The target is a LysR family DNA-binding transcriptional regulator from Asanoa.

Target sequence: MSKQRPKPLDEWDFRAFIALAEERSYEDAARRMAGFHGGYSRQSVQHRIAKIESHVGEPVVRRNVDRRYLLTPAGERVLRIARQVVALHERIGAAAAAPTIWTLACGPHHTQFVALAEDRLRSAETGDKLLVEYLSQPLRAEHQFYGDPVDRLLRNEFHLIIGPSVRRPGLRSTRLYEARLEAMIDRDFPDDRLTLAELVSDYEAFLQPRDVRARRVLEDAIIAAGIPDPDPACRVAMETYETATSVIRLRSEHRRPGRRRGRILVVPSDVALPYKAGMMFGGGDADRFKWVPIHAGSAPLRMETCVTVRDAHQLELRPVIEALRAGVAHLDRGPHRISGAPLTSATPIPTQRS

Starting minibinder sequence: MEKEFTVLYIIEYKDGNKRIIELFLEDDDGNKYLLIIVENDDEKIALLFDPDSDKLSVNYIDPDGKEHYKEFKDYDELADFLEKMIKLI

Here is the predicted structure of the unmutated complex.
């Protein structure tokens, strides 16, 4: 007594059957199948139809008087199933193109345009995502903290890093934008720029900490200008990563009777953006303060910000780099809602009291 | 009585498991606020400052989830308080 079971049907059996049902000709069905397999024969289609008929236990096609092929009633039922099976198989391909999670390291002041880039990627057809690590210390030339981010990029701990341009074999930097070092200064200041000499002689500054790139750019520029050796500690009114605290203090301290030096806030122009837009200190800041670039001679102090990737991944990361550029370009367009991350139904917002 | 806020800018800082999130908000009337959220794995602090108010004050939620209100005599006291709360957890 023989246990005979037909070989299992596969996607190509159903594709061949659909092709025959729609073309009504084995030759034309084979031509359609050749688009998938190259060199597909009429006999191959016949074999697959016979395999289906063996599973069904009755014919699924019959020859019409005009030598074209028609479905039997069983064939029509099988066709509906075959189309569903092929559709599910094609969905496997779409599932295999699932979103990639790209890992990105950046500084805290990059958050806004990174969040915009993430939103753009999520909205794109691929739906790719960013997994962002915010470095507790900024990228520096010395790289003497937390394991050098450049080395971590080379070790594949990140796909991308945002910071200064990196000149290292196997890496490629792409410029995103150029920031200027700027001072928040009393509106009565008569010029549209602040020189290093004026800064050193007339002001004490609220600064970011010494491990932040902007702080180093300022100090290196003062040294390079050959300005009489001021003790940098004497020029520091306050240090904090959080710029908002410095802005708050500056409102009370920028001008006091009897003080020998004025006080200013010094940050890069990208860090300054919310305050320049009046977000925290509305019309009051516009009436009391202005923002001017800091100049060494005739040129502003500049900070190039780049995204750096491994050379080998440059082409596959192009959409991410473009999303970052679009995020940067969008910053100057004013306020917009950032979907998802920081405001959820669980986000604590204190009740406002009078 | 429910206020809706638009997030205009966001700055996020991370140091290990600790996050500090500065949110620049605008309400339906165009009033602007600074919301500072400090969180780690276990605790959250939320600090809401209204820079347009004639009172120098903060509404805040402490690590236990209790709501508070505090006024300050000057911006130095406000800055001292914010720095203290950011470092609290």
């Amino acid at each position: 007594m023989s246990k005979q079971r037909p070989k299992p049907l596969d996607e190509w059996d159903f594709r061949a059957f659909i092709a025959l049902a729609e073309e009504r000709s084995y030759e034309d069905a084979a031509r359609r199948m050749a688009g998938f397999h190259g060199g597909y024969s009429r006999q191959s289609v016949q074999h697959r139809i016979a395999k289906i008929e063996s599973h069904v236990g009755e014919p699924v096609v019959r020859r019409n008087v005009d030598r074209r092929y028609l479905l039997t009633p069983a064939g029509e039922r099988v066709l509906r199933i075959a189309r569903q099976v092929v559709a599910l198989h094609e969905r496997i391909g779409a599932a295999a193109a699932a979103p990639t999670i790209w890992t990105l390291a950046c500084g805290p002041h990059h958050t806004q345009f990174v969040a915009l880039a993430e939103d753009r990627l999520r909205s794109a057809e691929t739906g790719d995502k960013l997994l962002v690590e915010y470095l507790s210390q900024p990228l520096r030339a010395e790289h003497q903290f937390y394991g050098d981010p450049v080395d971590r990029l080379l070790r594949n701990e990140f796909h991308l890093i945002i910071g200064p341009s990196v000149r290292r074999p196997g890496l490629r930097s792409t410029r995103l934008y150029e920031a200027r070092l700027e001072a928040m200064i009393d509106r009565d200041f008569p010029d549209d720029r602040l020189t290093l000499a004026e800064l050193v002689s007339d002001y004490e500054a609220f600064l970011q900490p010494r491990d932040v790139r902007a702080r180093r750019v300022l100090e290196d520029a003062i040294i390079a200008a050959g300005i009489p050796d001021p003790d940098p500690a004497c020029r520091v009114a306050m240090e904090t990563y959080e710029t908002a605290t410095s802005v708050i203090r500056l409102r009370s301290e920028h001008r006091r009777p009897g003080r020998r030096r004025g006080r200013i806030l010094v940050v890069p122009s990208d860090v300054a953006l919310p305050y320049k837009a009046g977000m925290m200190f509305g019309g009051g800041d516009a009436d009391r303060f202005k923002w001017v670039p800091i100049h060494a001679g005739s040129a502003p102090l500049r900070m190039e910000t780049c995204v750096t990737v491994r050379d080998a991944h440059q082409l596959e990361l192009r959409p991410v780099i473009e999303a970052l550029r679009a995020g940067v370009a969008h910053l100057d367009r004013g306020p917009h809602r950032i979907s998802g991350a920081p405001l959820t139904s669980a986000t604590p917002i204190p009740t406002q009291r009078s | 009585m429910e206020k809706e806020f638009t997030v205009l800018y966001i700055i996020e800082y991370k140091d290990g498991n600790k996050r500090i999130i500065e949110l620049f908000l605008e309400d339906d009337d165009g009033n602007k606020y600074l919301l500072i959220i400090v969180e780690n794995d276990d605790e959250k602090i939320a600090l809401l400052f209204d820079p347009d108010s004639d009172k120098l004050s903060v509404n805040y939620i402490d690590p236990d989830g209790k709501e508070h209100y505090k006024e300050f005599k000057d911006y130095d006291e406000l800055a001292d308080f914010l720095e203290k709360m950011i470092k609290l957890i």

All structures here, and all gains and losses in binding, are computed rather than measured.

The predicted outcome of E12→K for engagement of the target is a large improvement. In the binder's first strand, glutamate touches only the target's Y134. Lysine keeps that contact, lies against target T111 and forms a backbone hydrogen bond to it, while the binder's helix gains contacts with target T245. The longer aliphatic stem of lysine may fit this surface better. This candidate becomes the running best.

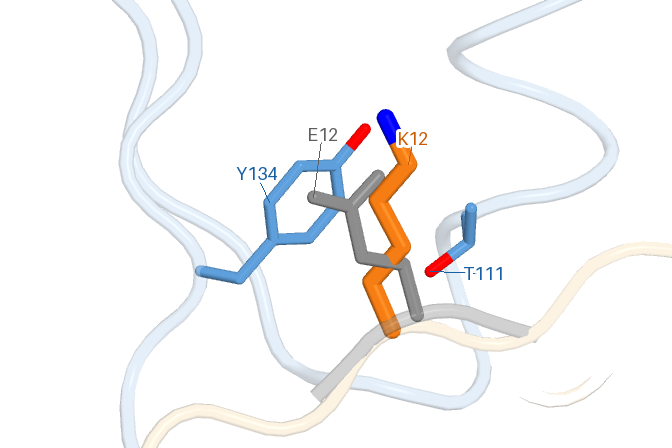
E12→K beside target T111 and Y134, with the old side chain in gray, the new one in orange and target residues in blue. Each close-up shows one of several predicted models, with close polar atoms joined by dashes; the description keeps to bonds found in a majority of the models.

The binder with E4→V/P51→W is predicted to fall far short of the running best. Loop position 4 has no lasting target contact with either side chain. In another loop, tryptophan spreads across target M279, M280 and F281 and bonds backbone to backbone with G282, but proline's backbone hydrogen bond to target R251 disappears. The loop may need proline's rigidity more than extra hydrophobic surface, though the two replacements are not separated here.

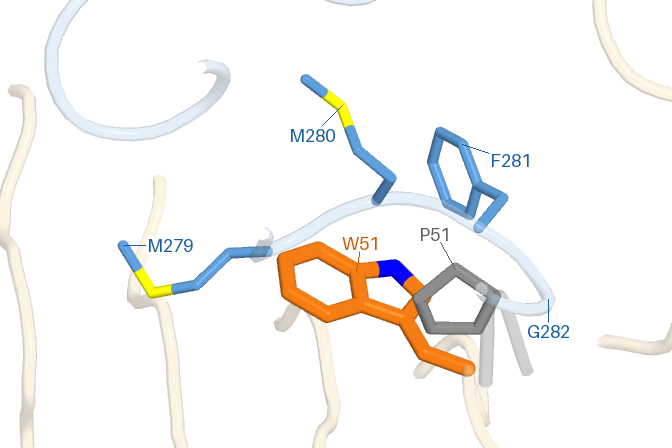
P51→W with target M279, M280, F281 and G282.

Introduced into the running best, T6→I/E67→H is a major setback for computed binding. T6, in the binder's first strand, hydrogen-bonds to target R337, and E67, in the sixth, bonds to both the backbone and side chain of target T351. Neither new residue keeps a steady contact, and the binder shifts position. Isoleucine has no hydroxyl and histidine no carboxylate, so either missing group could be responsible.

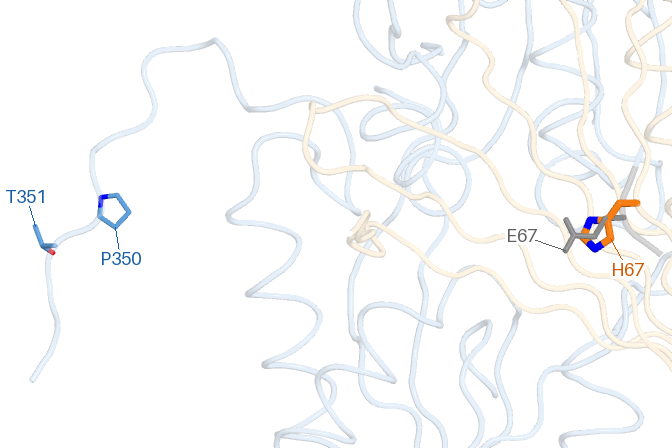
E67→H with target P350 and T351.

For the E4→S/K12→I candidate, modelled binding is much weaker than that of the running best. Position 4 again makes no steady contact. Isoleucine still touches target T111 and Y134, but the backbone hydrogen bond to T111 goes, as do the contacts from binder L82 and E83 to target T245. These interactions arrived with lysine, which suggests that hydrophobic contact alone is not enough at position 12, although S4 may contribute to the loss.

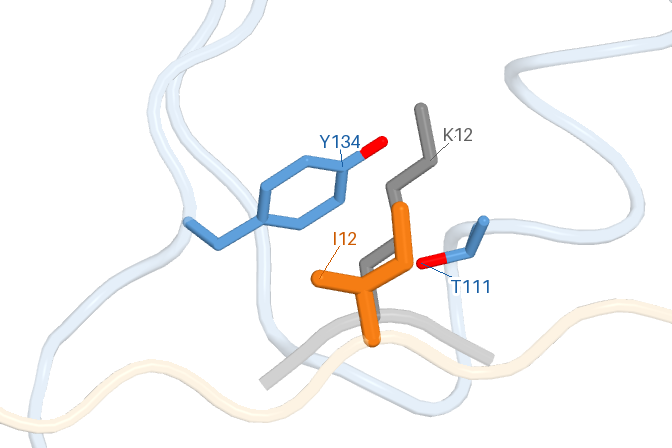
K12→I with target T111 and Y134.

P51→S is likely a large setback. Serine keeps the loop against target M280 and, like tryptophan, trades the backbone hydrogen bond to target R251 for one to G282. Farther away, binder L8 loses its backbone bond to target Q112. A small polar residue and a large aromatic one produce the same exchange, so proline's constraint on loop shape is plausibly what matters.

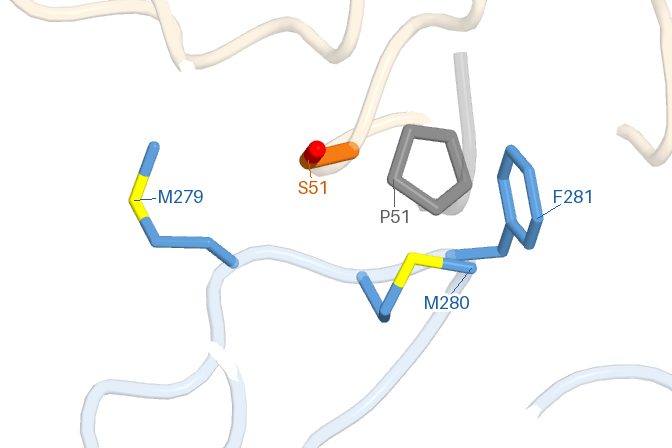
P51→S with target M279, M280 and F281.

The computed outcome of A79→D for engagement of the target is a heavy loss. This alanine in the binder's helix sits against target T245 and R249. Aspartate forms a salt bridge with R249 but leaves T245, and binder Y75 and L78 lose packing against target R251, S252 and I248. A carboxylate probably costs more in this close-fitting spot than the salt bridge returns.

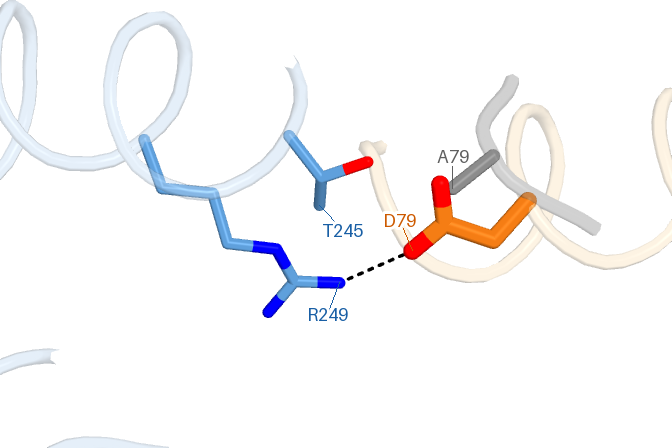
A79→D with target T245 and R249, the old binder superimposed on the new pose.

The binder with E26→K is expected to underperform the running best by a wide margin. E26, in the second strand, forms a salt bridge with target R337, whereas lysine finds no stable partner. Reversing the charge removes an attraction and puts a positive group near arginine, which probably explains the result.

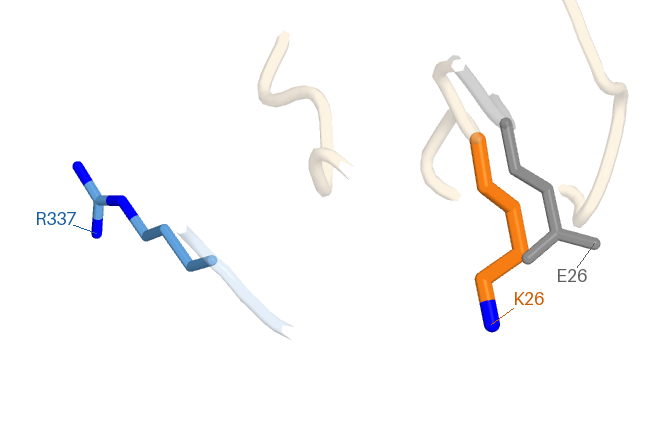
E26→K with target R337.

In the binder's fourth strand, A46→L is a severe setback for predicted binding. Alanine rests on target P348 and P350, and leucine holds neither. The binder moves, and its F5 and Y33 lose interactions with nearby target I349 and Q352. The proline-rich stretch seems to lie too close to the sheet to admit the larger side chain.

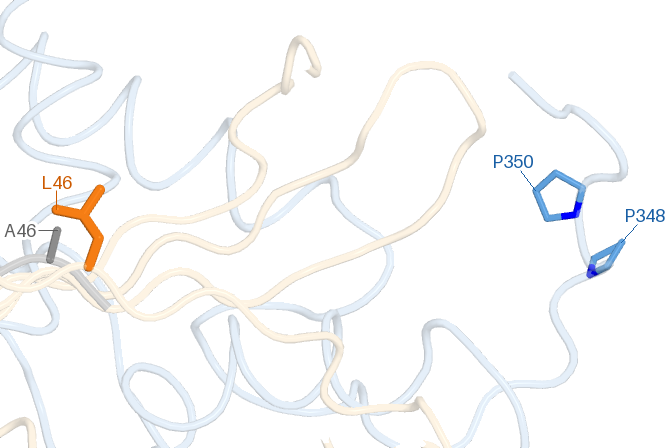
A46→L with target P348 and P350.

Next is the Y9→L/K87→M candidate, whose modelled binding is far weaker than that of the running best. Y9, in the first strand, reaches target Q112, L273, P274, M279 and P335, while leucine reaches only T111 and P274. In the helix, methionine meets target T240 where lysine only grazed Y241 and E242. The binder shifts, and its first strand loses backbone hydrogen bonds to target Q112. Removing the aromatic ring is the likelier cause, but it is not tested alone.

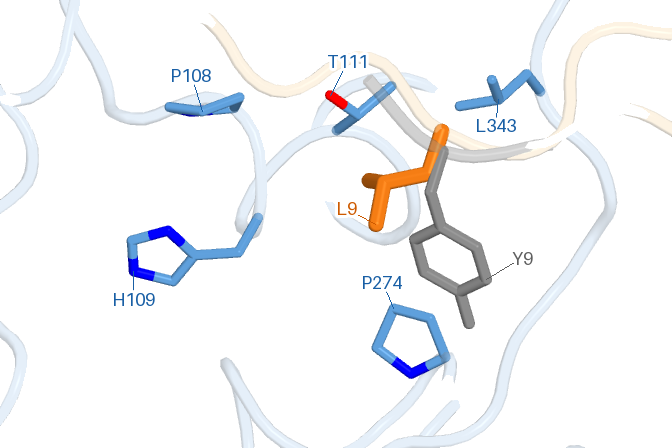
Y9→L with target P108, H109, T111, P274 and L343, the old binder superimposed on the new pose.

L34→I/F49→I is likely a major setback. In the third strand, position 34 moves from target M280 to F281. In the fourth, position 49 gives up target I248 and M280 and gains nothing. Other binder contacts with target M279 and M280 also disappear. Both replacements stay hydrophobic, so this patch appears sensitive to reach and shape, with the share of each replacement unknown.

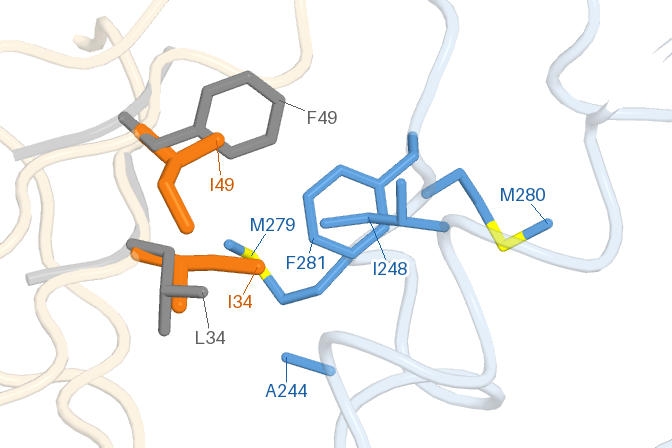
L34→I/F49→I with target A244, I248, M279, M280 and F281.

The predicted outcome of Y9→W/E22→T for engagement of the target is an improvement. Tryptophan retains target Q112, L273, P274 and M279 and reaches L331 in place of P335, consistent with a site that suits a large aromatic ring. In the second strand, E22 only skims the target, whereas threonine sits against target E242 and hydrogen-bonds to it. Swapping a negative charge for a hydroxyl plausibly suits that acidic neighbour. Either replacement or both may account for the gain, and both join K12 in the running best.

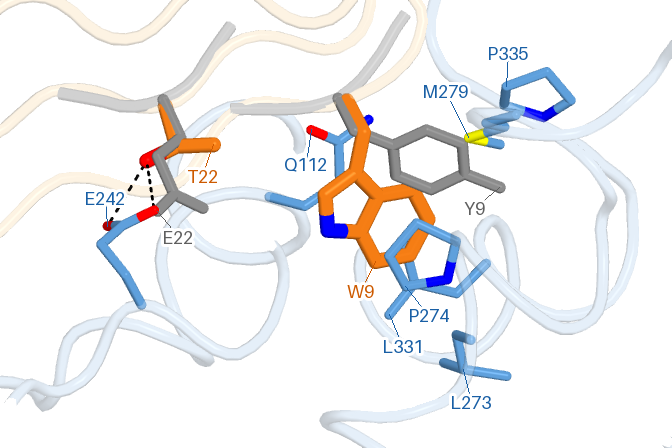
Y9→W/E22→T with target Q112, E242, L273, P274, M279, L331 and P335.

The binder with A79→V/E83→Y is computed to trail far behind the running best. In the helix, valine keeps alanine's contacts and adds target I248. Tyrosine still hydrogen-bonds to target T245 and touches E242, but cannot supply glutamate's salt bridge to R249. Binder T22 also loses its bond to target E242. The lost charge pair, the added bulk or both may outweigh the new packing.

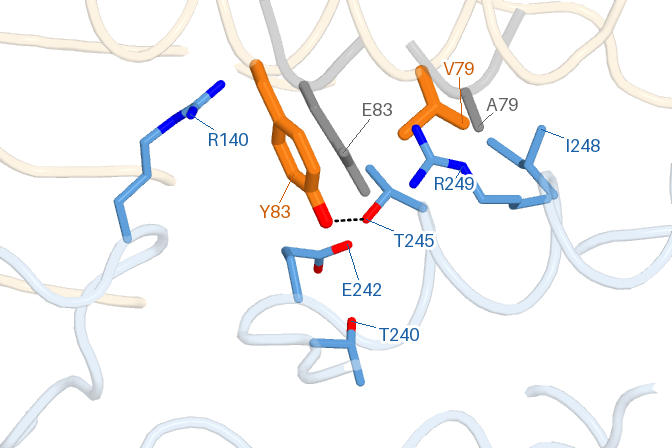
A79→V/E83→Y with target E242, T245, I248 and R249 among the surrounding residues.

Introduced together, Y69→F/Y75→F is a large setback for predicted binding. Each replacement removes just a hydroxyl. F69, in the sixth strand, still lies against target R353, and F75, in the helix, keeps target I248, R251 and S252 but loses F281. Binder L8 and L34 also lose contacts. Neither tyrosine shows a hydrogen bond to the target beforehand, so the local contacts do not readily explain so large a drop.

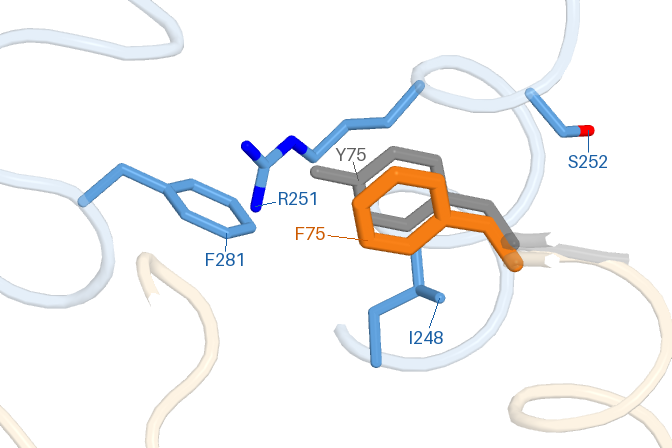
Y75→F with target I248, R251, S252 and F281.

For the F24→W candidate, expected binding is much weaker than that of the running best. F24, in the second strand, fits against target P274, Y275, M279 and M280. Tryptophan loses M280, the binder is displaced, and its K3 and F5 let go of target Q352 and I349. The larger ring probably cannot fit without disturbing distant parts of the interface.

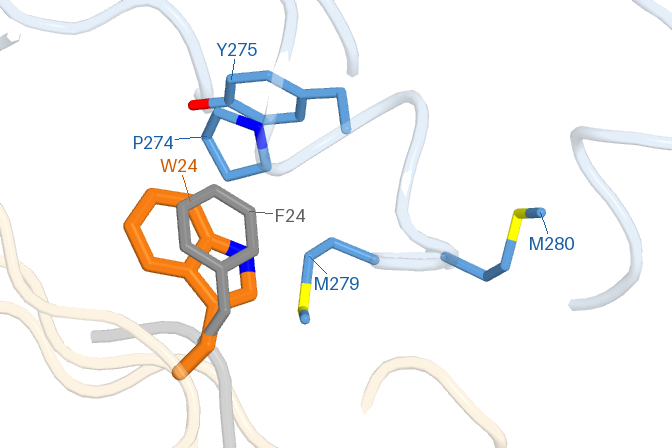
F24→W with target P274, Y275, M279 and M280.

The best design overall carries Y9→W/E12→K/E22→T. It is predicted to bind far better than the starting design, and its interface is modelled with confidence.

Final sequence: MEKEFTVLWIIKYKDGNKRIITLFLEDDDGNKYLLIIVENDDEKIALLFDPDSDKLSVNYIDPDGKEHYKEFKDYDELADFLEKMIKLI

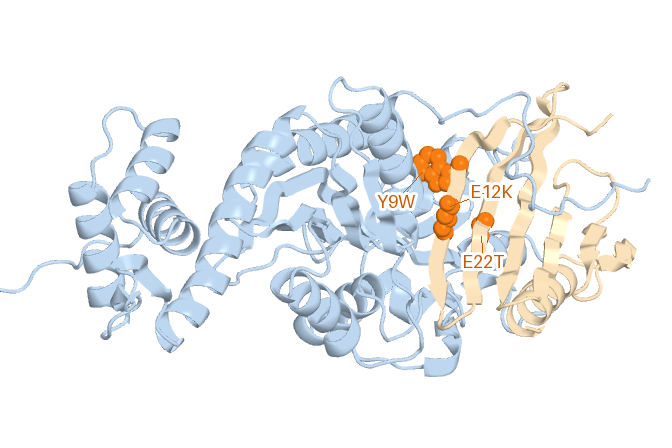
The final complex, with the target in pale blue, the binder in pale orange and the side chains of Y9→W/E12→K/E22→T as orange spheres.

The predictions favor a binder whose first strand makes backbone hydrogen bonds to target T111 and Q112, with lysine at position 12 and a large aromatic residue at 9. The target's hydrophobic surface from P274 to F281 is best served by binder F24, L34 and F49, along with proline at 51. Small alanines are preferred at 46, against target P348 and P350, and at 79, against target T245 and R249.

Around this core, the favored polar pairs are binder T22 with target E242, E26 and T6 with target R337, E67 with target T351, and E83 with target R249. Tyrosine is retained at binder positions 69 and 75. The preferences at 6, 9, 22, 34, 49, 67, 69, 75 and 83 rest only on paired replacements and are less certain. The predictions argue against extra bulk at 24 or 46, a carboxylate at 79, a positive charge at 26, and giving up the loop proline.